# Side-chain replacements in a nanobody against a bacterial nuclease domain protein

The target is a bacterial Phage-Barnase-EndoU-ColicinE5/D-RelE like nuclease 2 domain-containing protein.

Target sequence: MDIVSTISKNGISIRLTDERWKHIILMHPALENKQAQILSTVKNPEYIFKGKGEELLAVFALSKRSYIVVVYKETENDGFIITAYETTDKLWLFKKEIIWNKLS

Starting nanobody sequence: QVQLQESGGGLVQPGGSLRLSCSASGSSISRFFFGWYRQALGKQRELVANISPVGDADYIDSVKGRFTISRDNAKNMVYLQMNSLKPEDTAVYFCNAIRVRAAGISTLSQYWGQGTQVTVSS

A model of the two together, with the target as the first chain:
Amino acid sequence: MDIVSTISKNGISIRLTDERWKHIILMHPALENKQAQILSTVKNPEYIFKGKGEELLAVFALSKRSYIVVVYKETENDGFIITAYETTDKLWLFKKEIIWNKLS
Amino acid sequence: QVQLQESGGGLVQPGGSLRLSCSASGSSISRFFFGWYRQALGKQRELVANISPVGDADYIDSVKGRFTISRDNAKNMVYLQMNSLKPEDTAVYFCNAIRVRAAGISTLSQYWGQGTQVTVSS
Repeated sequence: MDIVSTISKNGISIRLTDERWKHIILMHPALENKQAQILSTVKNPEYIFKGKGEELLAVFALSKRSYIVVVYKETENDGFIITAYETTDKLWLFKKEIIWNKLS
Repeated sequence: QVQLQESGGGLVQPGGSLRLSCSASGSSISRFFFGWYRQALGKQRELVANISPVGDADYIDSVKGRFTISRDNAKNMVYLQMNSLKPEDTAVYFCNAIRVRAAGISTLSQYWGQGTQVTVSS
């Protein structure tokens, strides 16, 4: 039940708290075995998009048709994961402003 | 307010090299993501290379191995070293900078340079 963390592309420690993890699996039960994928998506995303307000969206392909989206926030020295979900709506994601793109 | 100015474009023969520079003023660049975009005549602007604040870089396949993006945060400079240039690399090249603002500011700060022409022709 400990806090786990990763490092974002901005070099910021991003924490996943037990409370946020419980929220994610309550709202998105299909993610209950994908905590490691959530953390790796923040560390090595295919895309980072601007979300609402100060939120960032780290995105990685799970299959040809599906993506994991990890919603997180950064401050100057730390950050945390707010939520995560799976989606098949690539066109909606591509309307967002791109901050980072893994080109290869 | 951040201002970006590209330099280093010009006319070269196929197989030649150019080094593009992007000079930033108005802020430290240490928290910025940078990208080099190019736009060929009659085509949409495309991202060809980007670099994270911590120096992770990535490239489209057609330039990988030939182009190198780099940054010098102390000099507020970003570079694109372009080797083994081909006619299809002919385009206007743009520097792009993005900062995600820290707490208390909810806007994305994005800046573009005016571009520098690269022409690869015999």

Every structure here is computed, and every statement about binding is a prediction drawn from a modelled interface, not a measurement.

## Ser106Arg

What happens when a small serine in the binder's CDR3 becomes a long, charged arginine?

Prediction: Affinity stays about the same. Ser106 rests against target Gly53, whereas Arg106 hydrogen-bonds to target Lys50 through its own backbone, an interaction that makes no direct use of the new charge. The starting sequence remains the working design.

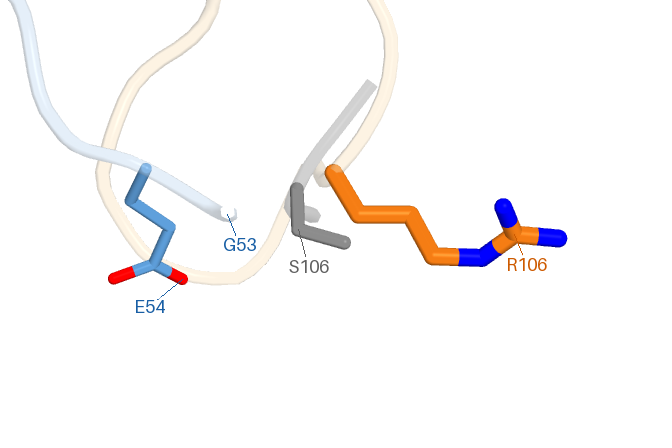
Ser106Arg beside target Gly53 and Glu54, with the old side chain gray, the new one orange and target residues blue. The close-ups each come from a single predicted structure, whose polar contacts are dashed; only those that persist from model to model count as bonds in the text.

## Ile51Ser

Does it matter whether CDR2 position 51 is hydrophobic or polar?

Prediction: Computed affinity holds level. Isoleucine and serine alike only graze target Trp100, so there is probably little at the interface to gain or lose. Ile51 stays.

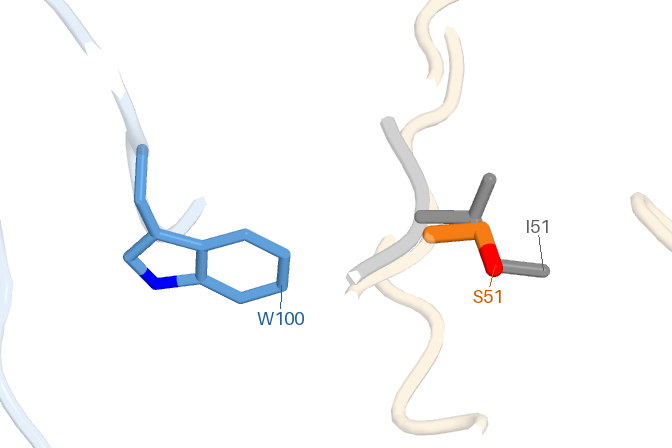
Ile51Ser near target Trp100.

## Ser52Lys/Ser106Phe

What if two binder serines grow, one into lysine and one into phenylalanine?

Prediction: Predicted affinity falls sharply. Ser52 lay against target Trp100 and Ser106 against target Gly53, but the variant cannot be placed reliably on the target. Crowding is plausible, though neither replacement can be singled out, and both are dropped.

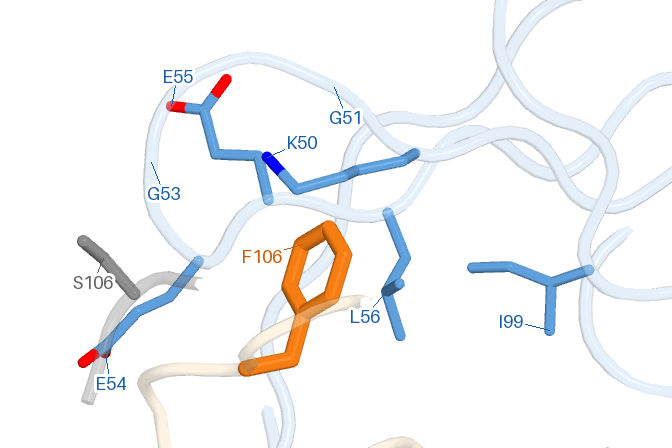
Ser106Phe laid onto the earlier pose, near target Lys50, Gly53, Glu54 and Leu56.

## Phe33Ile/Asn50Phe

Suppose CDR1 gives up an aromatic ring while CDR2 acquires one. What follows?

Prediction: A large fall in predicted affinity follows. Phe33 contacted target Lys9, Ile99 and Trp100, while Asn50 touched that tryptophan and hydrogen-bonded to the backbone of target Asn101. No dependable pose emerges. Isoleucine lacks the flat ring and phenylalanine lacks the polar amide, so either loss could matter. Neither replacement is kept.

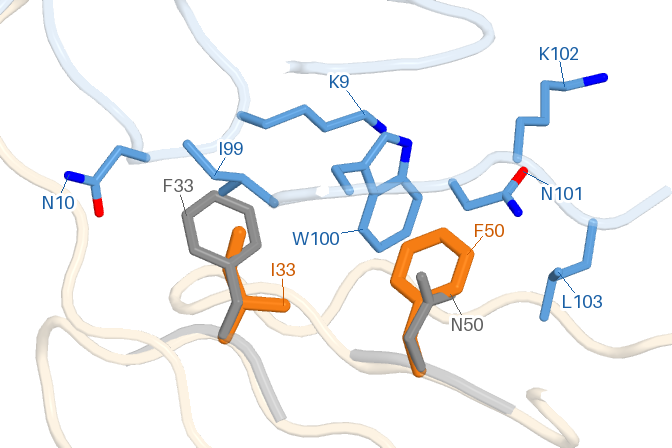
Phe33Ile/Asn50Phe overlaid on the earlier pose, with target Lys9, Ile99, Trp100 and Asn101.

## Asp58Phe

How does a phenylalanine compare with the aspartate at CDR2 position 58?

Prediction: This replacement alone makes predicted affinity fall steeply. Asp58 sat against target Lys102 and Leu103, hydrogen-bonding to the latter's backbone and to target Ser104. The variant's placement is uncertain, but a phenyl ring cannot supply those bonds, which suggests that the target's C-terminal tail prefers a compact polar partner here. Asp58 stays.

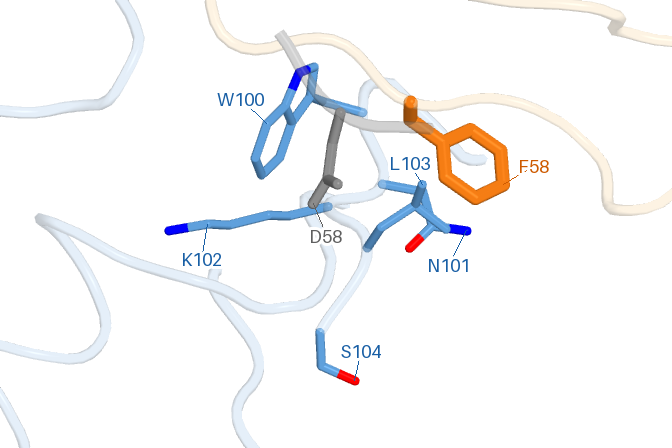
Asp58Phe with the target stretch from Trp100 to Ser104.

## Arg31Leu/Phe33Trp

What comes of putting leucine and tryptophan into CDR1?

Prediction: Expected affinity falls far below that of the working design. Arg31 formed a salt bridge with target Glu76 and bonded to its backbone, neither of which a leucine side chain can do. Tryptophan may also be too large for the place Phe33 held among target Lys9, Ile99 and Trp100. With no trustworthy pose, both explanations are conjecture. The pair is set aside.

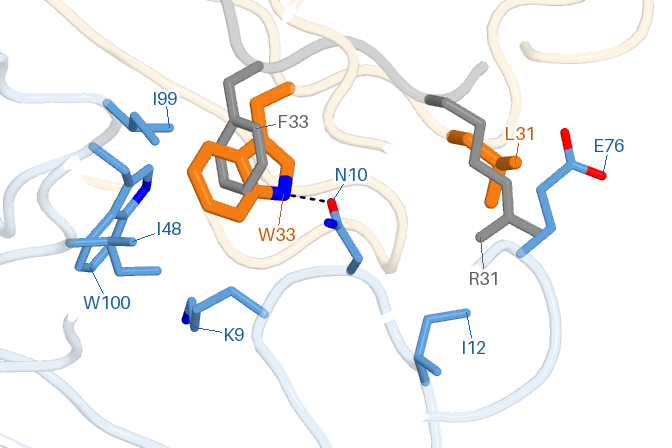
Arg31Leu/Phe33Trp among target Lys9, Asn10, Glu76, Ile99 and Trp100.

## Arg101Gly

What does removing the side chain at CDR3 position 101 do?

Prediction: Predicted affinity rises. Arg101 had no consistent partner, and Gly101 only brushes target Glu74, Thr75 and Glu76. Such light contact hardly explains the gain. Glycine permits backbone angles that other residues resist, so it may let the loop settle against this part of the target. Arg101Gly enters the working design.

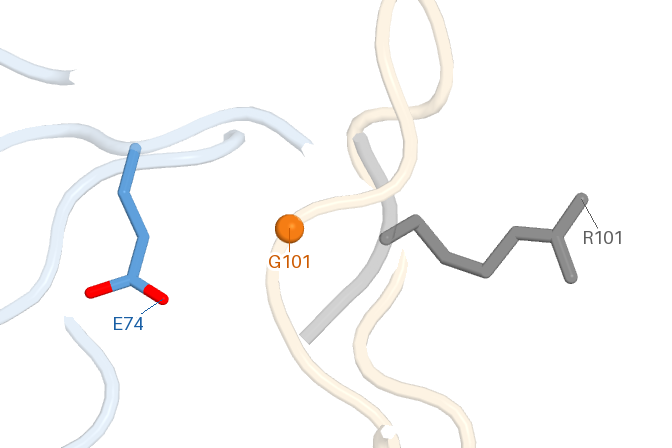
Arg101Gly near target Glu74, with the old binder laid onto the new pose.

## Ser52Thr/Leu108Val

How does the binder respond to beta-branched residues at position 52 in CDR2 and 108 in CDR3?

Prediction: The pair brings a rise in predicted affinity. Thr52 keeps serine's contact with target Trp100, while the shorter Val108 holds on to target Lys50 and lets go of target Ile99. Binder Asn50 shifts its packing from target Trp100 to Leu103, Asp58 leaves target Lys102 and engages target Ser104 more fully, and Phe33 loses target Ile99. A subtle reseating may be responsible, but the credit cannot be divided. Both replacements join Gly101 in the working design.

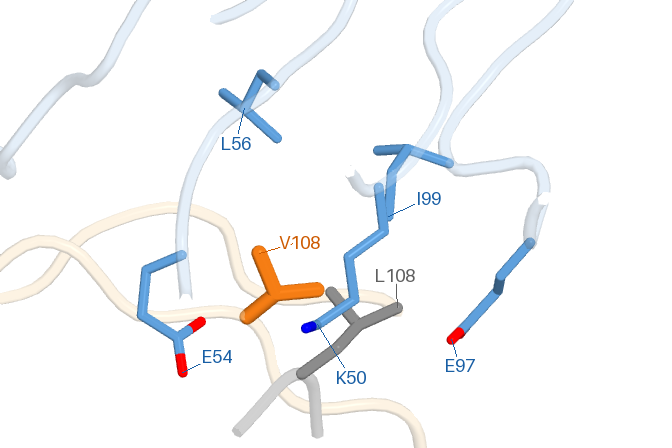
Leu108Val with target Lys50, Glu54, Leu56, Glu97 and Ile99.

## Asn50Arg/Val54Asn

What if CDR2 takes an arginine at 50 and an asparagine at 54?

Prediction: Modelled affinity falls a long way. Arg50 still bonds to the backbone of target Asn101, but leans on target Trp100 instead of Leu103. Asn54 loses valine's faint contact with the target's Lys9–Gly11 segment. Farther off, binder Val108 gains target Ile99, but Arg31 loses a bond to target Asn10 and Val100 leaves target Leu56, suggesting a disturbance that spreads. The working design stands.

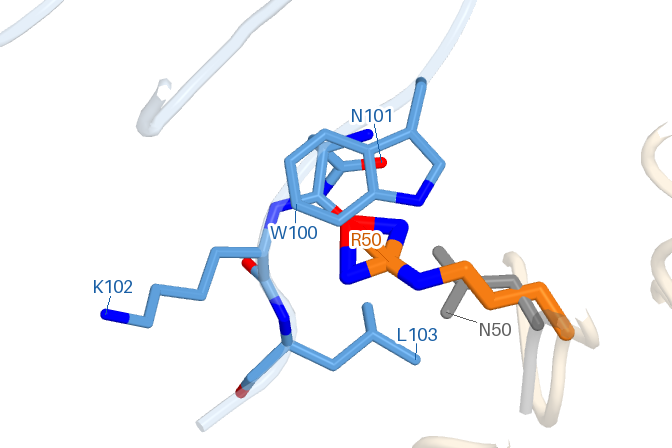
Asn50Arg beside target Trp100, Asn101, Lys102 and Leu103.

## Gly101Arg/Val108Leu

With Thr52 in place, what happens when CDR3 returns to its starting sequence?

Prediction: Predicted affinity falls. Leu108 reaches target Glu97 and Ile99 as well as Lys50, while Arg101 again finds no lasting partner. Binder Phe33 and Val100 also pick up target Ile99, but Arg31 and Val100 lose hydrogen bonds to target Asn10. More hydrophobic contact apparently fails to make up for the lost polar fit. Gly101 and Val108 stay.

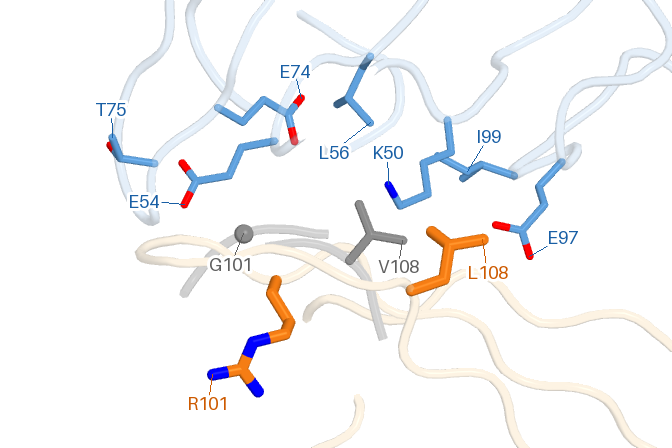
Gly101Arg/Val108Leu with target Lys50, Glu74, Glu97 and Ile99.

## Ala103Gly/Ser106Val

What is the effect of a glycine at 103 and a valine at 106 in CDR3?

Prediction: The effect is a fall in computed affinity. Gly103 loses alanine's contact with target Glu76. In the working design, Ser106 now lies against target Glu54 and Lys73 and bonds to the backbone of target Glu74. Valine, lacking a hydroxyl, keeps only target Glu54. Either change could loosen the loop, and neither is adopted.

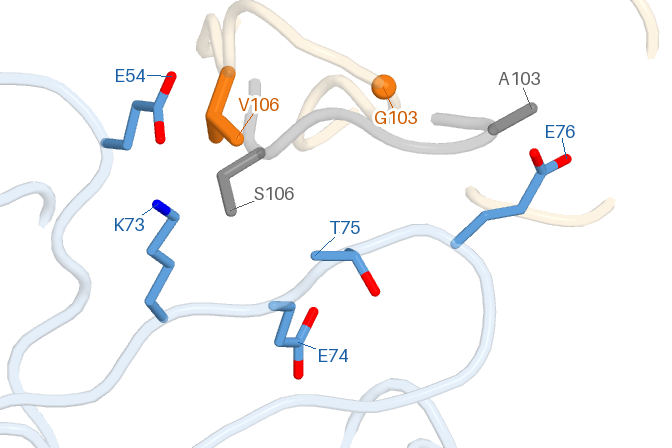
Ala103Gly/Ser106Val near target Glu54, Lys73, Glu74 and Glu76.

## Tyr59Pro/Ser106Gln

And if Ser106 becomes glutamine, alongside a proline in CDR2?

Prediction: Predicted affinity falls heavily. Pro59 skims target Leu103 and Ser104 as tyrosine did, but Gln106 keeps none of serine's contacts. Binder Ala102 loses its backbone bond to target Glu76 and Arg31 its bonds to target Asn10, although Arg99 gains a salt bridge to target Glu76. Glutamine may fit this loop arrangement poorly, or proline may strain the backbone. Both are discarded.

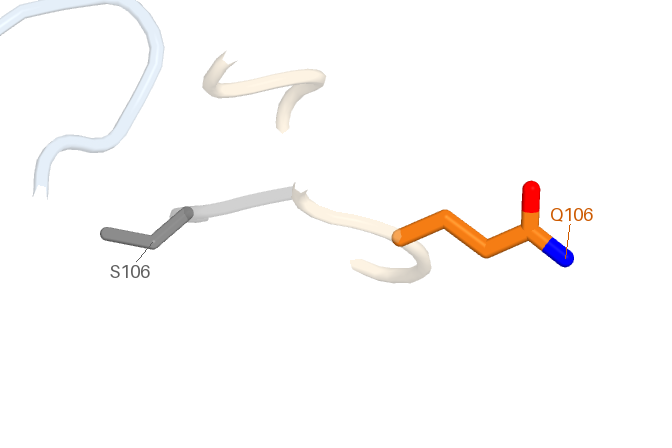
Ser106Gln with the old binder laid onto the new pose and no target residue close enough to draw.

## Asn50Val/Gly104Tyr

Where do a valine in CDR2 and a tyrosine in CDR3 take the design?

Prediction: There is a steep fall in expected affinity. Asn50 bonded to the backbone of target Asn101, which valine's side chain cannot do, and Gly104 lightly touched target Thr75, where a ring might not fit. The model settles on no clear pose, leaving the cause open. The working design is unchanged.

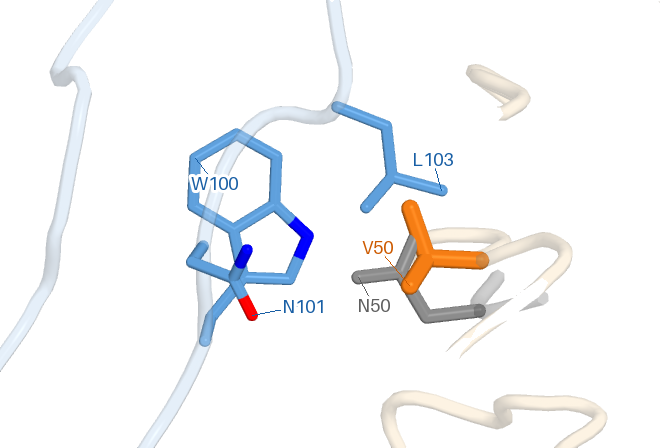
Asn50Val beside target Trp100, Asn101 and Leu103.

## Phe33Met/Val54Thr

How do a flexible methionine in CDR1 and a threonine in CDR2 fare?

Prediction: Computed affinity falls by a wide margin. Met33 retains target Asn10 and Trp100 but loses target Lys9, and the light contacts of position 54 shrink to target Gly11 alone. Binder Arg31 and Val100 stop bonding to target Asn10, while Arg99 pairs with target Glu76. The rigid ring may help organize this patch, though its role is not isolated. Neither replacement is retained.

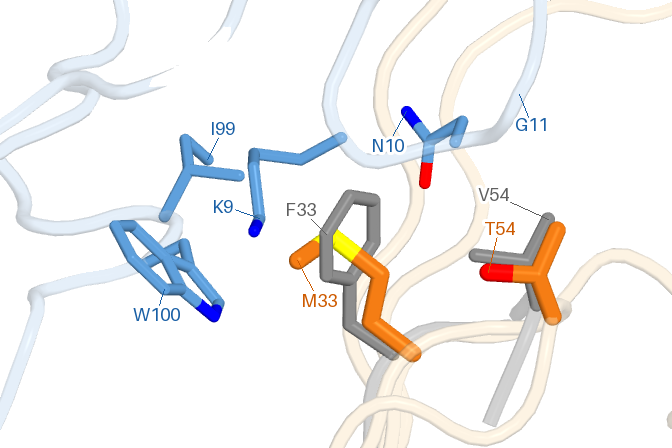
Phe33Met/Val54Thr with target Lys9, Asn10, Gly11 and Trp100.

## Ile98Tyr/Thr107Lys

What happens with longer side chains on both flanks of CDR3?

Prediction: Predicted affinity falls greatly. Ile98 made hydrophobic contact with target Ile99, whereas Tyr98 bonds to that residue's backbone. Position 107 moves from grazing target Glu54 to grazing target Ile98 and Ile99. The pose shifts, perhaps to accommodate the bulk, and binder Asn50 and Arg31 lose bonds to target Asn101 and Asn10, respectively. The variant is left behind.

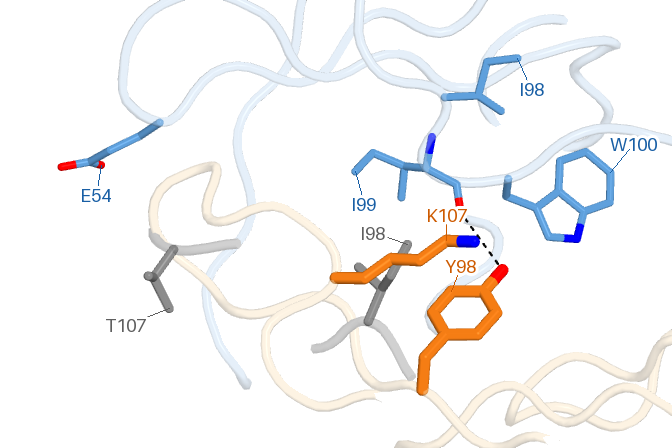
Binder Ile98Tyr/Thr107Lys near target Glu54, Ile98, Ile99 and Trp100.

## Arg31Tyr/Ile105Asn

What do a tyrosine in CDR1 and an asparagine in CDR3 change?

Prediction: With this pair, modelled affinity falls. Tyr31 rests on target Glu76 in place of arginine's hydrogen bonds to target Asn10, while Asn105, like isoleucine, makes only glancing contact. Binder Thr107 gains a bond to target Glu54, but Ala102 loses its backbone bond to target Glu76. The losses seem to outweigh the gains, and Arg31 and Ile105 remain.

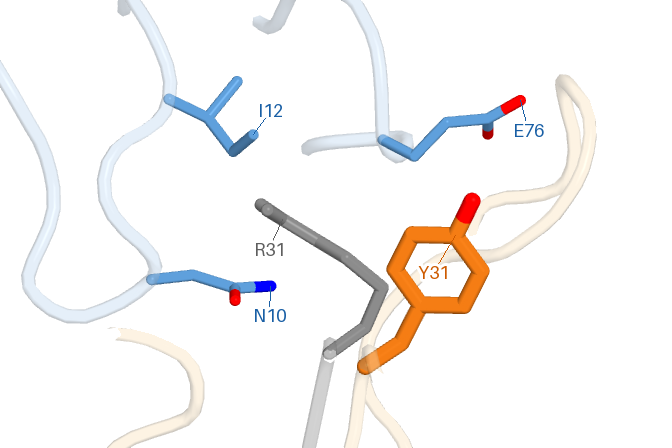
Arg31Tyr with target Asn10, Ile12 and Glu76.

## Thr107Asn

Does exchanging one small polar residue for another in CDR3 make a difference?

Prediction: It does, and predicted affinity falls. Asn107 sits more firmly against target Glu54 than threonine did. However, binder Ser106 loses target Lys73, and Arg31 trades its bonds to target Asn10 for the backbone of target Glu76. A closer local contact seems to cost fit elsewhere, so Thr107 stays.

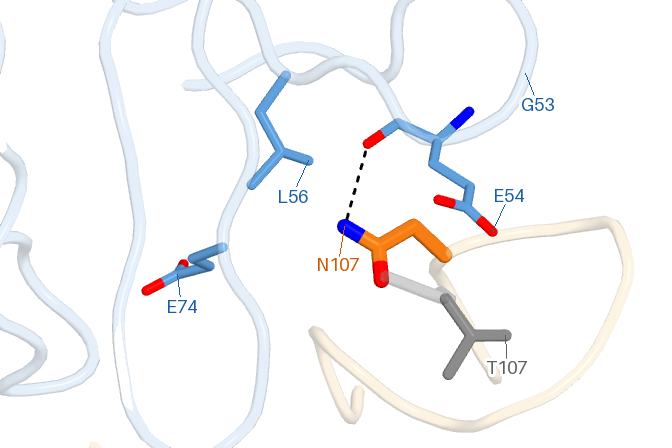
Thr107Asn beside target Gly53, Glu54, Leu56 and Glu74.

## Pro53Glu/Val108Asn

What if nonpolar residues in CDR2 and CDR3 become glutamate and asparagine?

Prediction: Expected affinity falls drastically. Pro53 lay against target Asn10 and Val108 against target Lys50, and the variant has no convincing docked arrangement. Losing proline's rigidity or valine's nonpolar surface could each contribute. Neither change is carried forward.

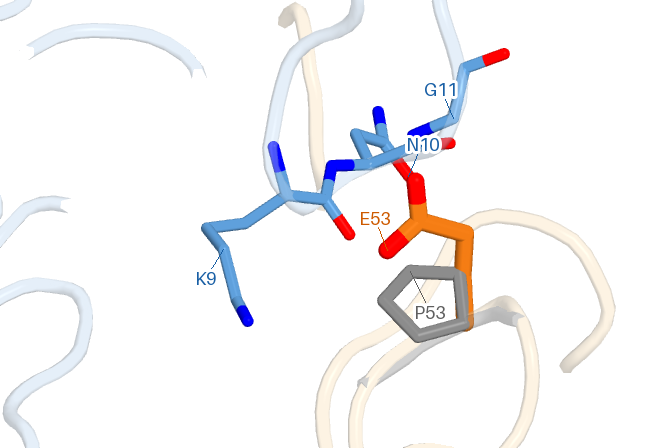
Pro53Glu superimposed on the earlier pose, beside target Lys9, Asn10 and Gly11.

## Ala102Ser

What does an added hydroxyl do at CDR3 position 102?

Prediction: Predicted affinity is essentially unchanged. Both residues make the same backbone-to-backbone hydrogen bond with target Glu76, which probably explains why the hydroxyl matters little. Binder Asp58 loses its packing against target Ser104 at no evident cost. The working design keeps alanine.

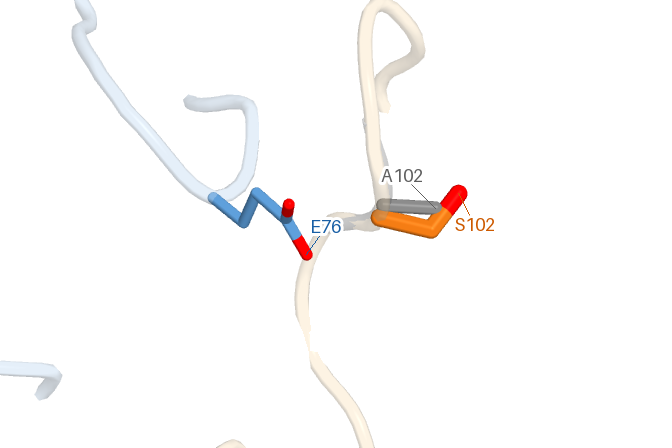
Ala102Ser next to target Glu76.

## Ser52Thr/Arg101Gly/Leu108Val and what this target wants

The best design overall carries Ser52Thr/Arg101Gly/Leu108Val. Its predicted affinity is far above that of the start, and its interface is modelled with confidence.

Final sequence: QVQLQESGGGLVQPGGSLRLSCSASGSSISRFFFGWYRQALGKQRELVANITPVGDADYIDSVKGRFTISRDNAKNMVYLQMNSLKPEDTAVYFCNAIRVGAAGISTVSQYWGQGTQVTVSS

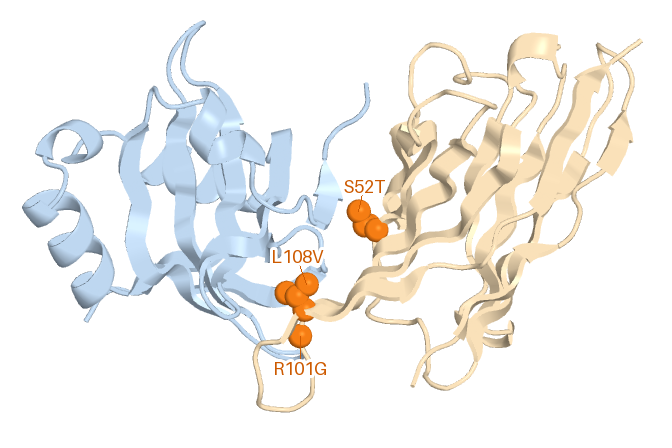
The whole final complex, with the target pale blue, the binder pale orange and the Ser52Thr/Arg101Gly/Leu108Val positions as orange spheres.

Along the target's C-terminal stretch, the predictions favor compact polar residues with nonpolar support. Binder Asn50 bonds to the backbone of target Asn101, and Asp58 to target Leu103 and Ser104. Around them, framework Leu47 and Ile60 meet target Leu103, Phe33 and Thr52 meet target Trp100, and binder Ile98 meets target Ile99. The case for Asp58 is the most direct, since it is replaced alone.

At target Asn10, the predictions favor hydrogen bonds from binder Arg31 and the Val100 backbone, flanked by the rings of Phe33 and Pro53. Loss of these bonds recurs among variants with lower predicted affinity.

In CDR3 they favor mostly small residues: Gly101, alanine or serine at 102 and Ala103 beside target Glu76, Ser106 at the backbone of target Glu74, then Thr107, and Val108 against target Lys50. They generally disfavor combinations that add bulk at binder positions 50, 52 or 98 or replace Phe33, and changes that gain a salt bridge or extra packing at the expense of the existing hydrogen bonds.